Student: The target is a type III secretion system chaperone from Parachlamydiaceae: MLDSFVHQLARELEMEDLIISPEPNYFTIPFADDIQVDMTQFHQSYLLKGNIGACPKNNLDQYFLKLMEANLFGRGTRGTGIGLNKEENLLTLSLELDYNISYKNFRERLEDFISILDFWRKEALKHQ

The starting binder is a nanobody: QLQLVESGGGLVQAGGSMRLSCAASGHILLYPVGWHRQAPGKQRELVARIQVVKTKYDDSVKGRFTISRDNTKNTVYLQMNSLKVEDTAVYYCAALPLFELGLGSEPKYWGQGTQVTVSS

Predicted starting complex, target first:
């Protein structure tokens, strides 16, 4: 269950008091001042989501190519996708995990997700 | 390879204040950063740690010391107020990647230390 994974992770990282859960099966953890990961369980999946930032206005072709190359980096992050929140003109990163994932793999995939998120946040700033 | 450089140590009179700085060579966003101290003949001990937005302090310094972080400068500060002779020690800045915290790992990167001497 996602709930048990989130609380175990937070205990191990000494962040249990930072969990925000406004609804059952929905969790938010602030990993840094400007990095927050939303987590939810939907059917047979865990969904991770984070905000990259405003959609770049310059060098979109180069930015798009970098997005494609990142998906092929081999950091164990298959299933990540970049989306656009059109209402806010914000790029987001998402990752879908099978609900049968072990806690160990969940933790590793989350760490990789945060690293990928940090990378794309920096890249978006370069192309403003 | 993260490099940490402490500064700000020296001699201060009891009751005084001092601020230590720990400048990192790289991005410290996902690194818990702690200040440790080692007095002569004693074991090194954690004094304060900042992790994400959360701070943790040793009981002996609560209310007197404040740890803070400036991510734009990749620098962590330790503000030390109401200093006591017992605070005399070499102060070390140390960092551990966030996701290694729950694996029982000790800090991975250490500075060279800065001497703090509190005179009565």
């Amino acid at each position: 269950m996602l709930d048990s994974f989130v609380h175990q992770l937070a205990r191990e990282l000494e962040m249990e008091d930072l969990i925000i859960s406004p609804e059952p099966n929905y969790f938010t953890i602030p990993f840094a001042d400007d990095i927050q990961v939303d987590m939810t369980q939907f059917h047979q999946s865990y969904l991770l989501k984070g905000n990259i930032g405003a959609c770049p206005k310059n060098n979109l072709d180069q930015y798009f190519l970098k997005l494609m190359e990142a998906n092929l980096f081999g950091r164990g992050t298959r299933g990540t996708g970049i989306g656009l929140n059109k209402e806010e003109n914000l790029l987001t990163l998402s990752l879908e995990l099978d609900y049968n994932i072990s806690y160990k793999n969940f933790r590793e995939r989350l760490e990789d997700f945060i690293s990928i998120l940090d990378f794309w946040r920096k890249e978006a700033l370069k192309h403003q | 390879q993260l490099q940490l450089v402490e500064s700000g140590g020296g001699l201060v009179q009891a009751g005084g204040s001092m601020r230590l700085s720990c400048a990192a060579s790289g991005h410290i966003l996902l690194y818990p950063v702690g200040w440790h101290r080692q007095a002569p003949g004693k074991q090194r001990e954690l004094v304060a740690r900042i992790q994400v937005v959360k701070t943790k302090y040793d009981d002996s310094v609560k209310g007197r010391f404040t740890i803070s972080r400036d991510n734009t400068k990749n620098t962590v500060y330790l503000q030390m107020n109401s200093l006591k002779v017992e605070d005399t020690a070499v102060y070390y800045c140390a960092a551990l990647p966030l996701f290694e915290l729950g694996l029982g790992s000790e800090p991975k990167y250490w500075g060279q230390g800065t001497q703090v001497t509190v005179s009565s």

Where do they meet?

Tutor: At a hydrophobic target patch including L13, F31, I35 and I114, bordered by charged residues such as E14, D17, R107 and E111. Numbering is sequential along each chain. None of these binders has been made or assayed; all structures and binding effects are predictions.

Student: What do the binder mutations R49->N and F99->V do?

Tutor: They are predicted to impair binding. R49 in CDR2 forms a salt bridge with target E14, while F99 in CDR3 lies against target L13, F31 and I114. The candidate has no reliable pose, but losing charge and hydrophobic bulk plausibly hurts.

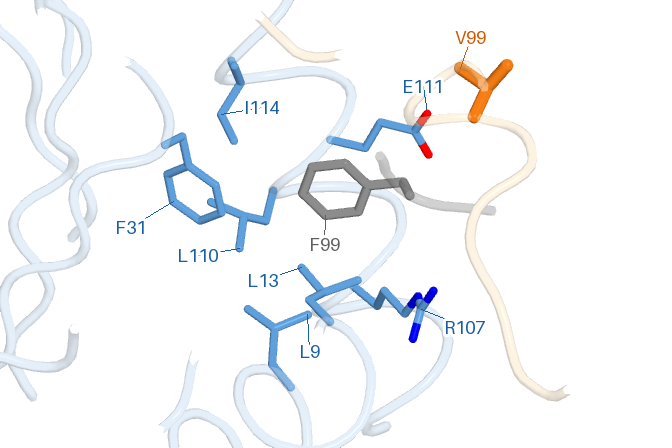
F99->V overlaid on the earlier pose near target L13, F31 and I114, with the old side chain gray, the new orange and target residues blue. Only one of the repeated predictions is pictured each time, with dashes for its possible hydrogen bonds; the text goes by what most predictions agree on, which may be fewer bonds.

Student: And K54->N with L101->R?

Tutor: Predicted affinity is lower, and the placement is uncertain. Asparagine cannot keep lysine's salt bridge to target D17, and arginine brings charge where leucine touches target L13 and E14. Either could matter.

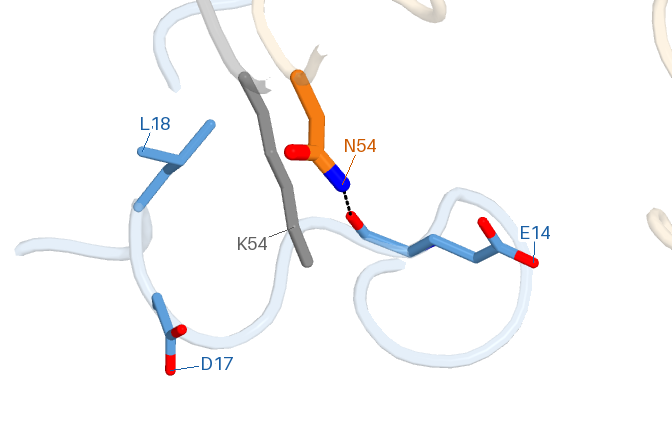
K54->N near target E14, D17 and L18.

Student: What about F99->Y and L101->F?

Tutor: This candidate ranks lower, with no dependable pose. Both original side chains touch target L13, so the added hydroxyl or larger ring may crowd that area.

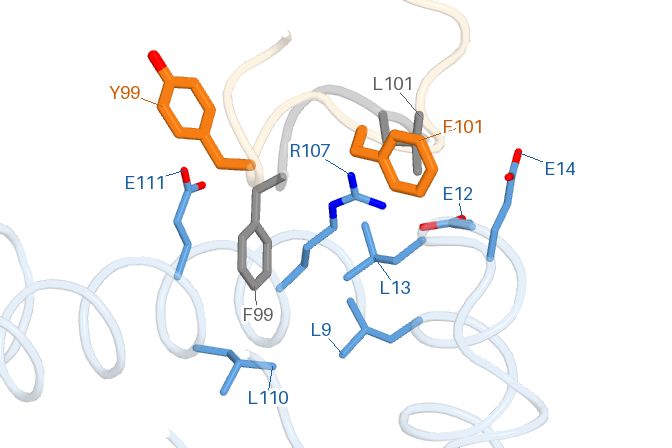
F99->Y and L101->F on the earlier pose near target L13, E14 and R107.

Student: How do Q51->R and L98->Y fare?

Tutor: Predicted binding is reduced. Q51 hydrogen-bonds to the backbone of target L13, and L98 grazes target L13, M15 and F31. Larger replacements may fit poorly, though their positions are unresolved.

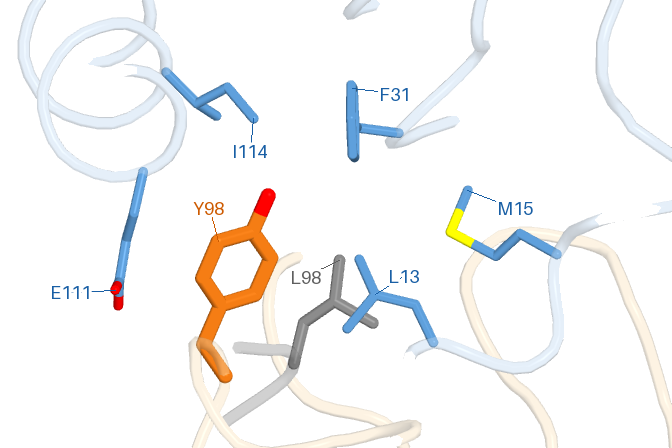
L98->Y on the earlier pose near target L13, M15 and F31.

Student: And L98->I with E100->S?

Tutor: The modelled interaction gets weaker. L98 only skims the patch, E100 hardly reaches target R107, and no trustworthy pose emerges, so contacts don't explain the loss.

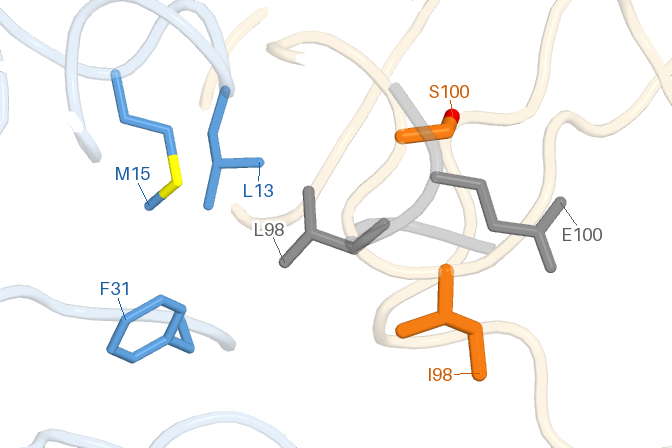
L98->I and E100->S on the earlier pose near target L13, M15 and F31.

Student: What follows from Q51->I and L101->Y?

Tutor: Predicted binding is essentially unchanged. Isoleucine loses the hydrogen bond to target L13, while tyrosine adds one to target E14, perhaps compensating. The start remains the running best.

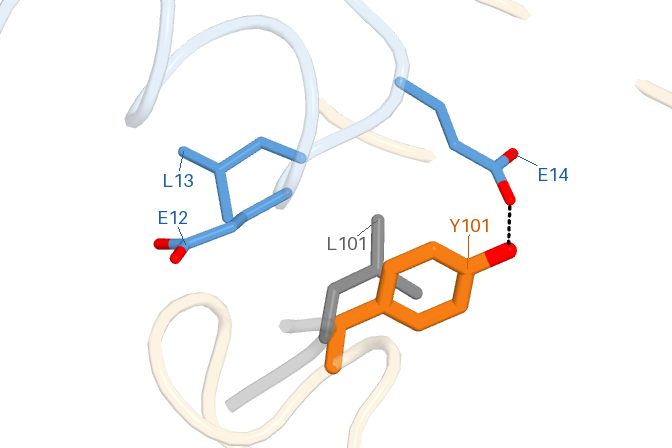
L101->Y near target E12, L13 and E14.

Student: What about K54->R with L103->P?

Tutor: The pair is predicted to improve binding and enters the running best. Arginine keeps lysine's bonds to target D17 and the E14 backbone, while proline gives up a glancing contact with target R107. Elsewhere, binder H27 gains a hydrogen bond to target D118, but binder R49 loses its salt bridge. The cause of the gain is unclear.

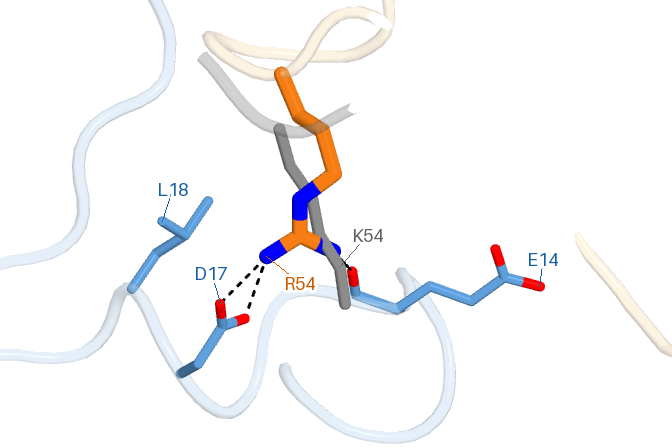
K54->R near target E14, D17 and L18.

Student: On that background, what do H27->V and F99->K do?

Tutor: Predicted affinity is higher, so both carry forward. In CDR1, valine trades histidine's hydrogen bonds to target D118 and K122 for packing against S115 and D118. Lysine leaves target L13 and I114 to lie along E108 and E111, whose negative charges may suit it. The whole pose shifts, and neither mutation can take sole credit.

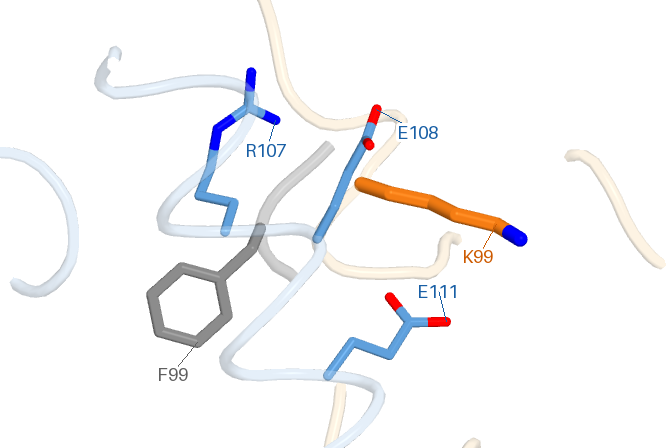
F99->K near target R107, E108 and E111, with the old binder overlaid on the new pose.

Student: And P32->D, V53->G and L98->D together?

Tutor: Predicted binding is sharply reduced, with no reliable pose. In the running best, P32 touches target L13, V53 meets target L18, and L98 now rests against target L13, L110 and E111. Two added acids and a deleted side chain probably suit this largely oily surface badly.

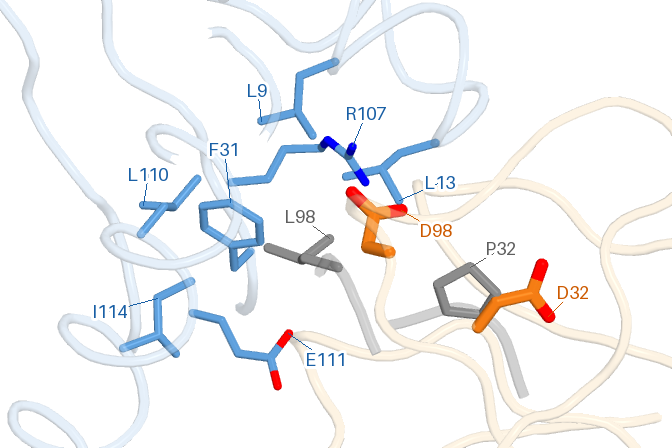
L98->D and P32->D on the earlier pose near target L13, L110 and E111.

Student: How about V27->H with L29->V?

Tutor: It ranks lower. Histidine keeps valine's contact with target S115 but loses D118. Binder position 29, previously without a stable partner, gains target F31, I35 and I114. The loss at 27 may outweigh that gain.

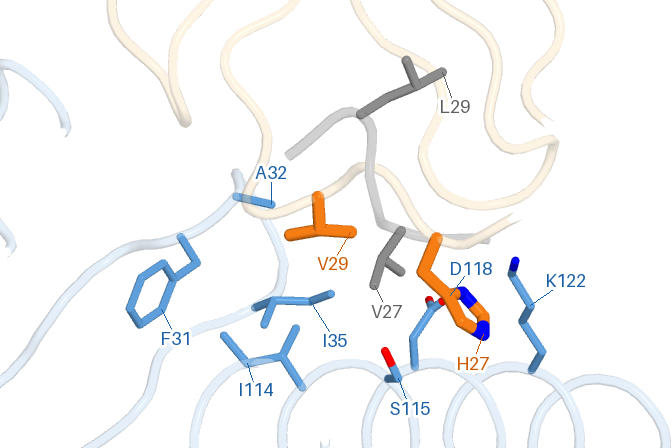
V27->H and L29->V near target F31, I35, S115 and D118.

Student: What happens with R49->L and P97->H?

Tutor: The modelled interaction gets much weaker, and the pose is uncertain. Leucine removes the salt bridge to target E14, which the running best has regained. Proline only brushes target E111, but may help shape CDR3.

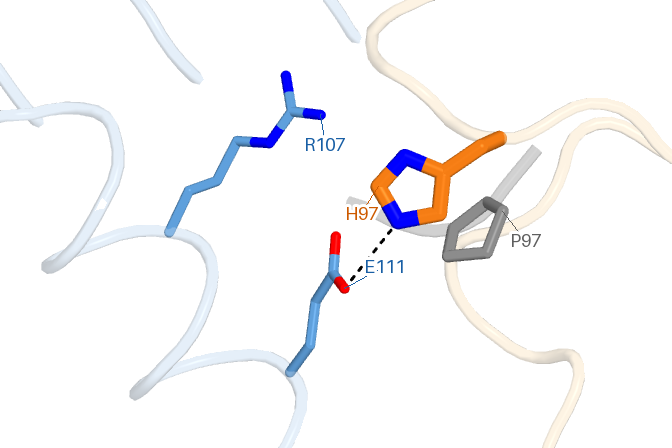
P97->H near target R107 and E111.

Student: And R49->G with L101->I?

Tutor: These are predicted to impair binding. Glycine forfeits the bridge to target E14. Isoleucine retains the backbone hydrogen bond to target R107 but loses leucine's packing against E12 and R107, so both may contribute.

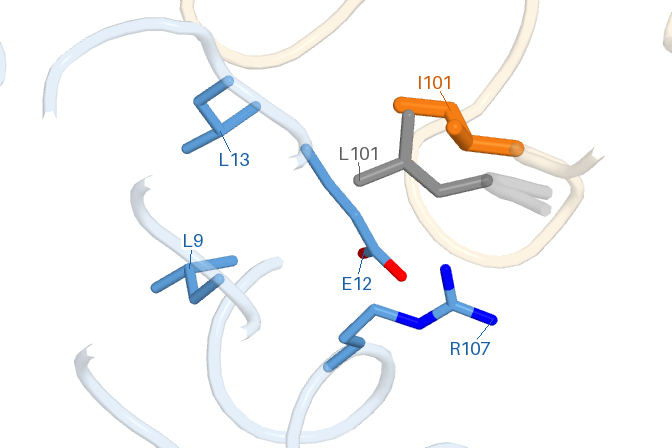
L101->I near target E12, L13 and R107.

Student: What about L98->M and L101->Y?

Tutor: Predicted affinity is far lower. Both leucines nestle against the target and hydrogen-bond through their backbones to its R107. Different shapes may disturb that arrangement, though there is no dependable pose to show how.

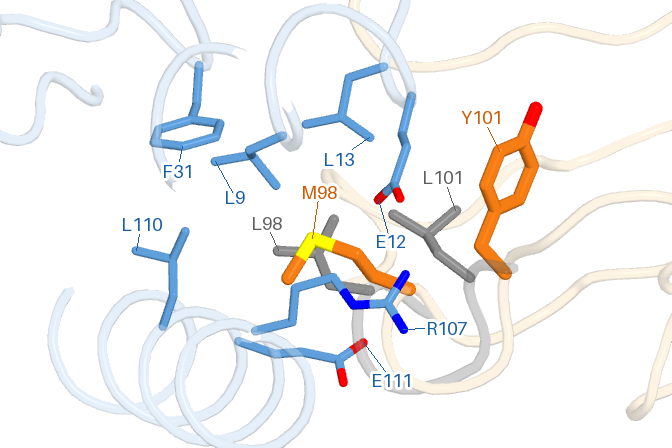
L98->M and L101->Y near target L13, R107 and L110.

Student: How do L29->V, P32->V and K99->F fare?

Tutor: Predicted binding is greatly improved, making this the running best. The pose shifts, and phenylalanine covers target F31, R107, L110, E111 and I114, where lysine reaches only E108 and E111. V29 gains target F31 and I35, while V32 loses proline's contact with target L13. Burying more hydrophobic surface is a likely reason, but the three effects can't be separated.

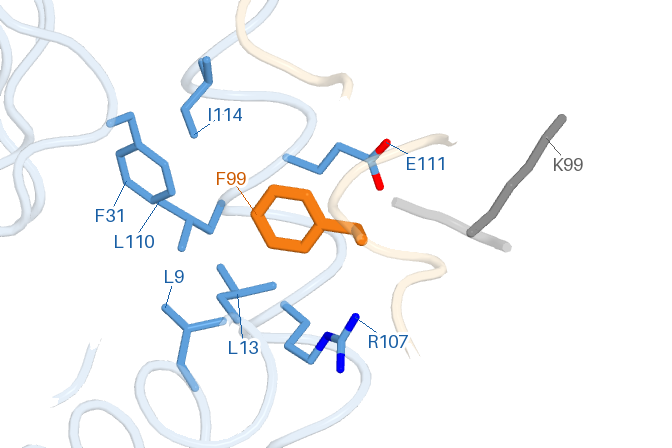
K99->F near target F31, L110 and I114, with the old binder overlaid on the new pose.

Student: From there, what do V27->N and L98->I do?

Tutor: The candidate ranks far lower. Asparagine still touches target D118, while isoleucine keeps target L13 but loses F31. Binder V29 also slips off target F31. Poorer coverage of that ring may contribute, although the changes look modest for such a drop.

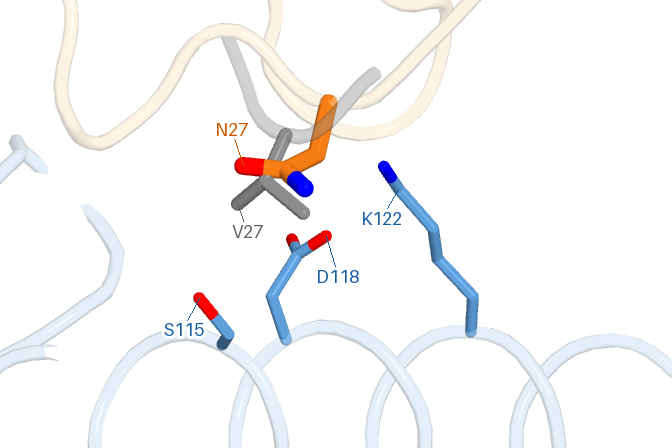
V27->N near target S115, D118 and K122.

Student: And V29->I with F99->H?

Tutor: The modelled interaction gets weaker. Isoleucine exchanges target F31 for I114. Histidine hydrogen-bonds to target E111 but abandons phenylalanine's other partners, suggesting that this bond doesn't repay the lost packing.

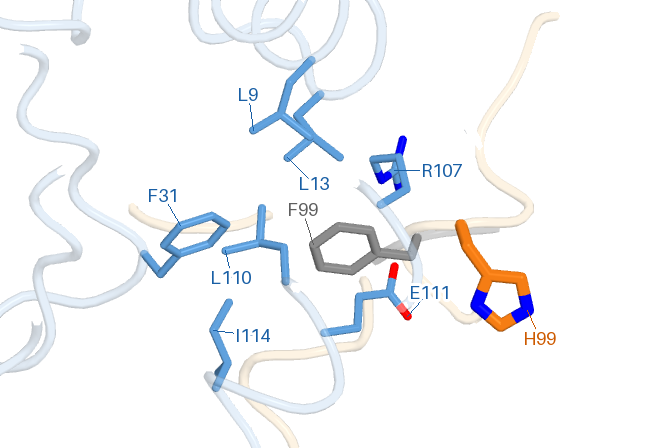
F99->H near target F31, E111 and I114.

Student: What about L30->I and V52->I?

Tutor: Predicted binding is reduced. I30 keeps target I114 but loses E111 and S115, perhaps because it branches closer to the backbone than leucine. I52 touches target M15 and F31 just as valine does.

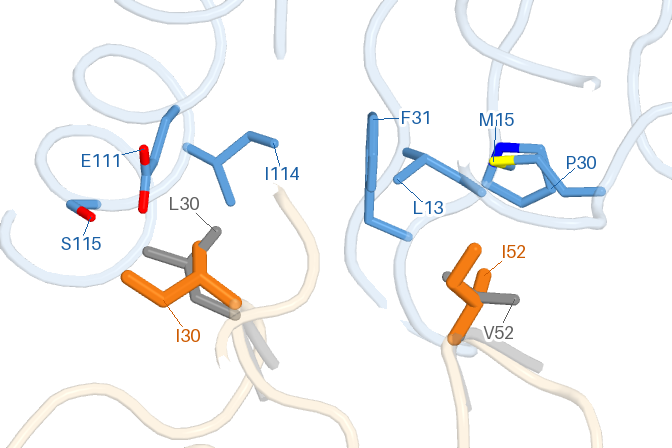
V52->I and L30->I near target M15, F31, I114 and S115.

Student: Which candidate is best overall?

Tutor: The one carrying H27->V, L29->V, P32->V, K54->R and L103->P, with F99 restored. Its predicted affinity is far higher than the start's, and its interface is confidently modelled: QLQLVESGGGLVQAGGSMRLSCAASGVIVLYVVGWHRQAPGKQRELVARIQVVRTKYDDSVKGRFTISRDNTKNTVYLQMNSLKVEDTAVYYCAALPLFELGPGSEPKYWGQGTQVTVSS

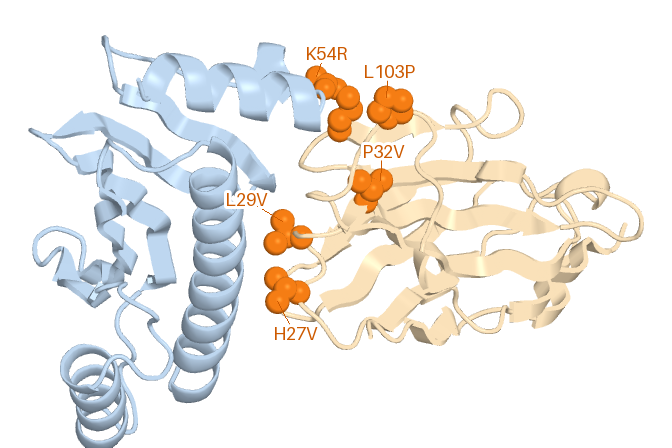
The final complex, with the target pale blue, the binder pale orange and side chains that differ from the start as orange spheres.

Student: So what does this target want from a binder?

Tutor: The predictions favor closely fitted hydrophobic side chains over target L13, F31, I35 and I114: binder F99, leucines at 30, 98 and 101, and valines at 29 and 52. At the rim, they favor valine at 27 beside target D118 and a positive residue at 54 facing target D17.

They disfavor candidates that put acids against the patch or replace L98, and even leucine-to-isoleucine swaps accompany losses. At 99, valine, tyrosine and histidine all appear in lower-ranked candidates, while lysine is accommodated in a shifted pose. Because the mutations always come in groups, each single-position preference remains an inference.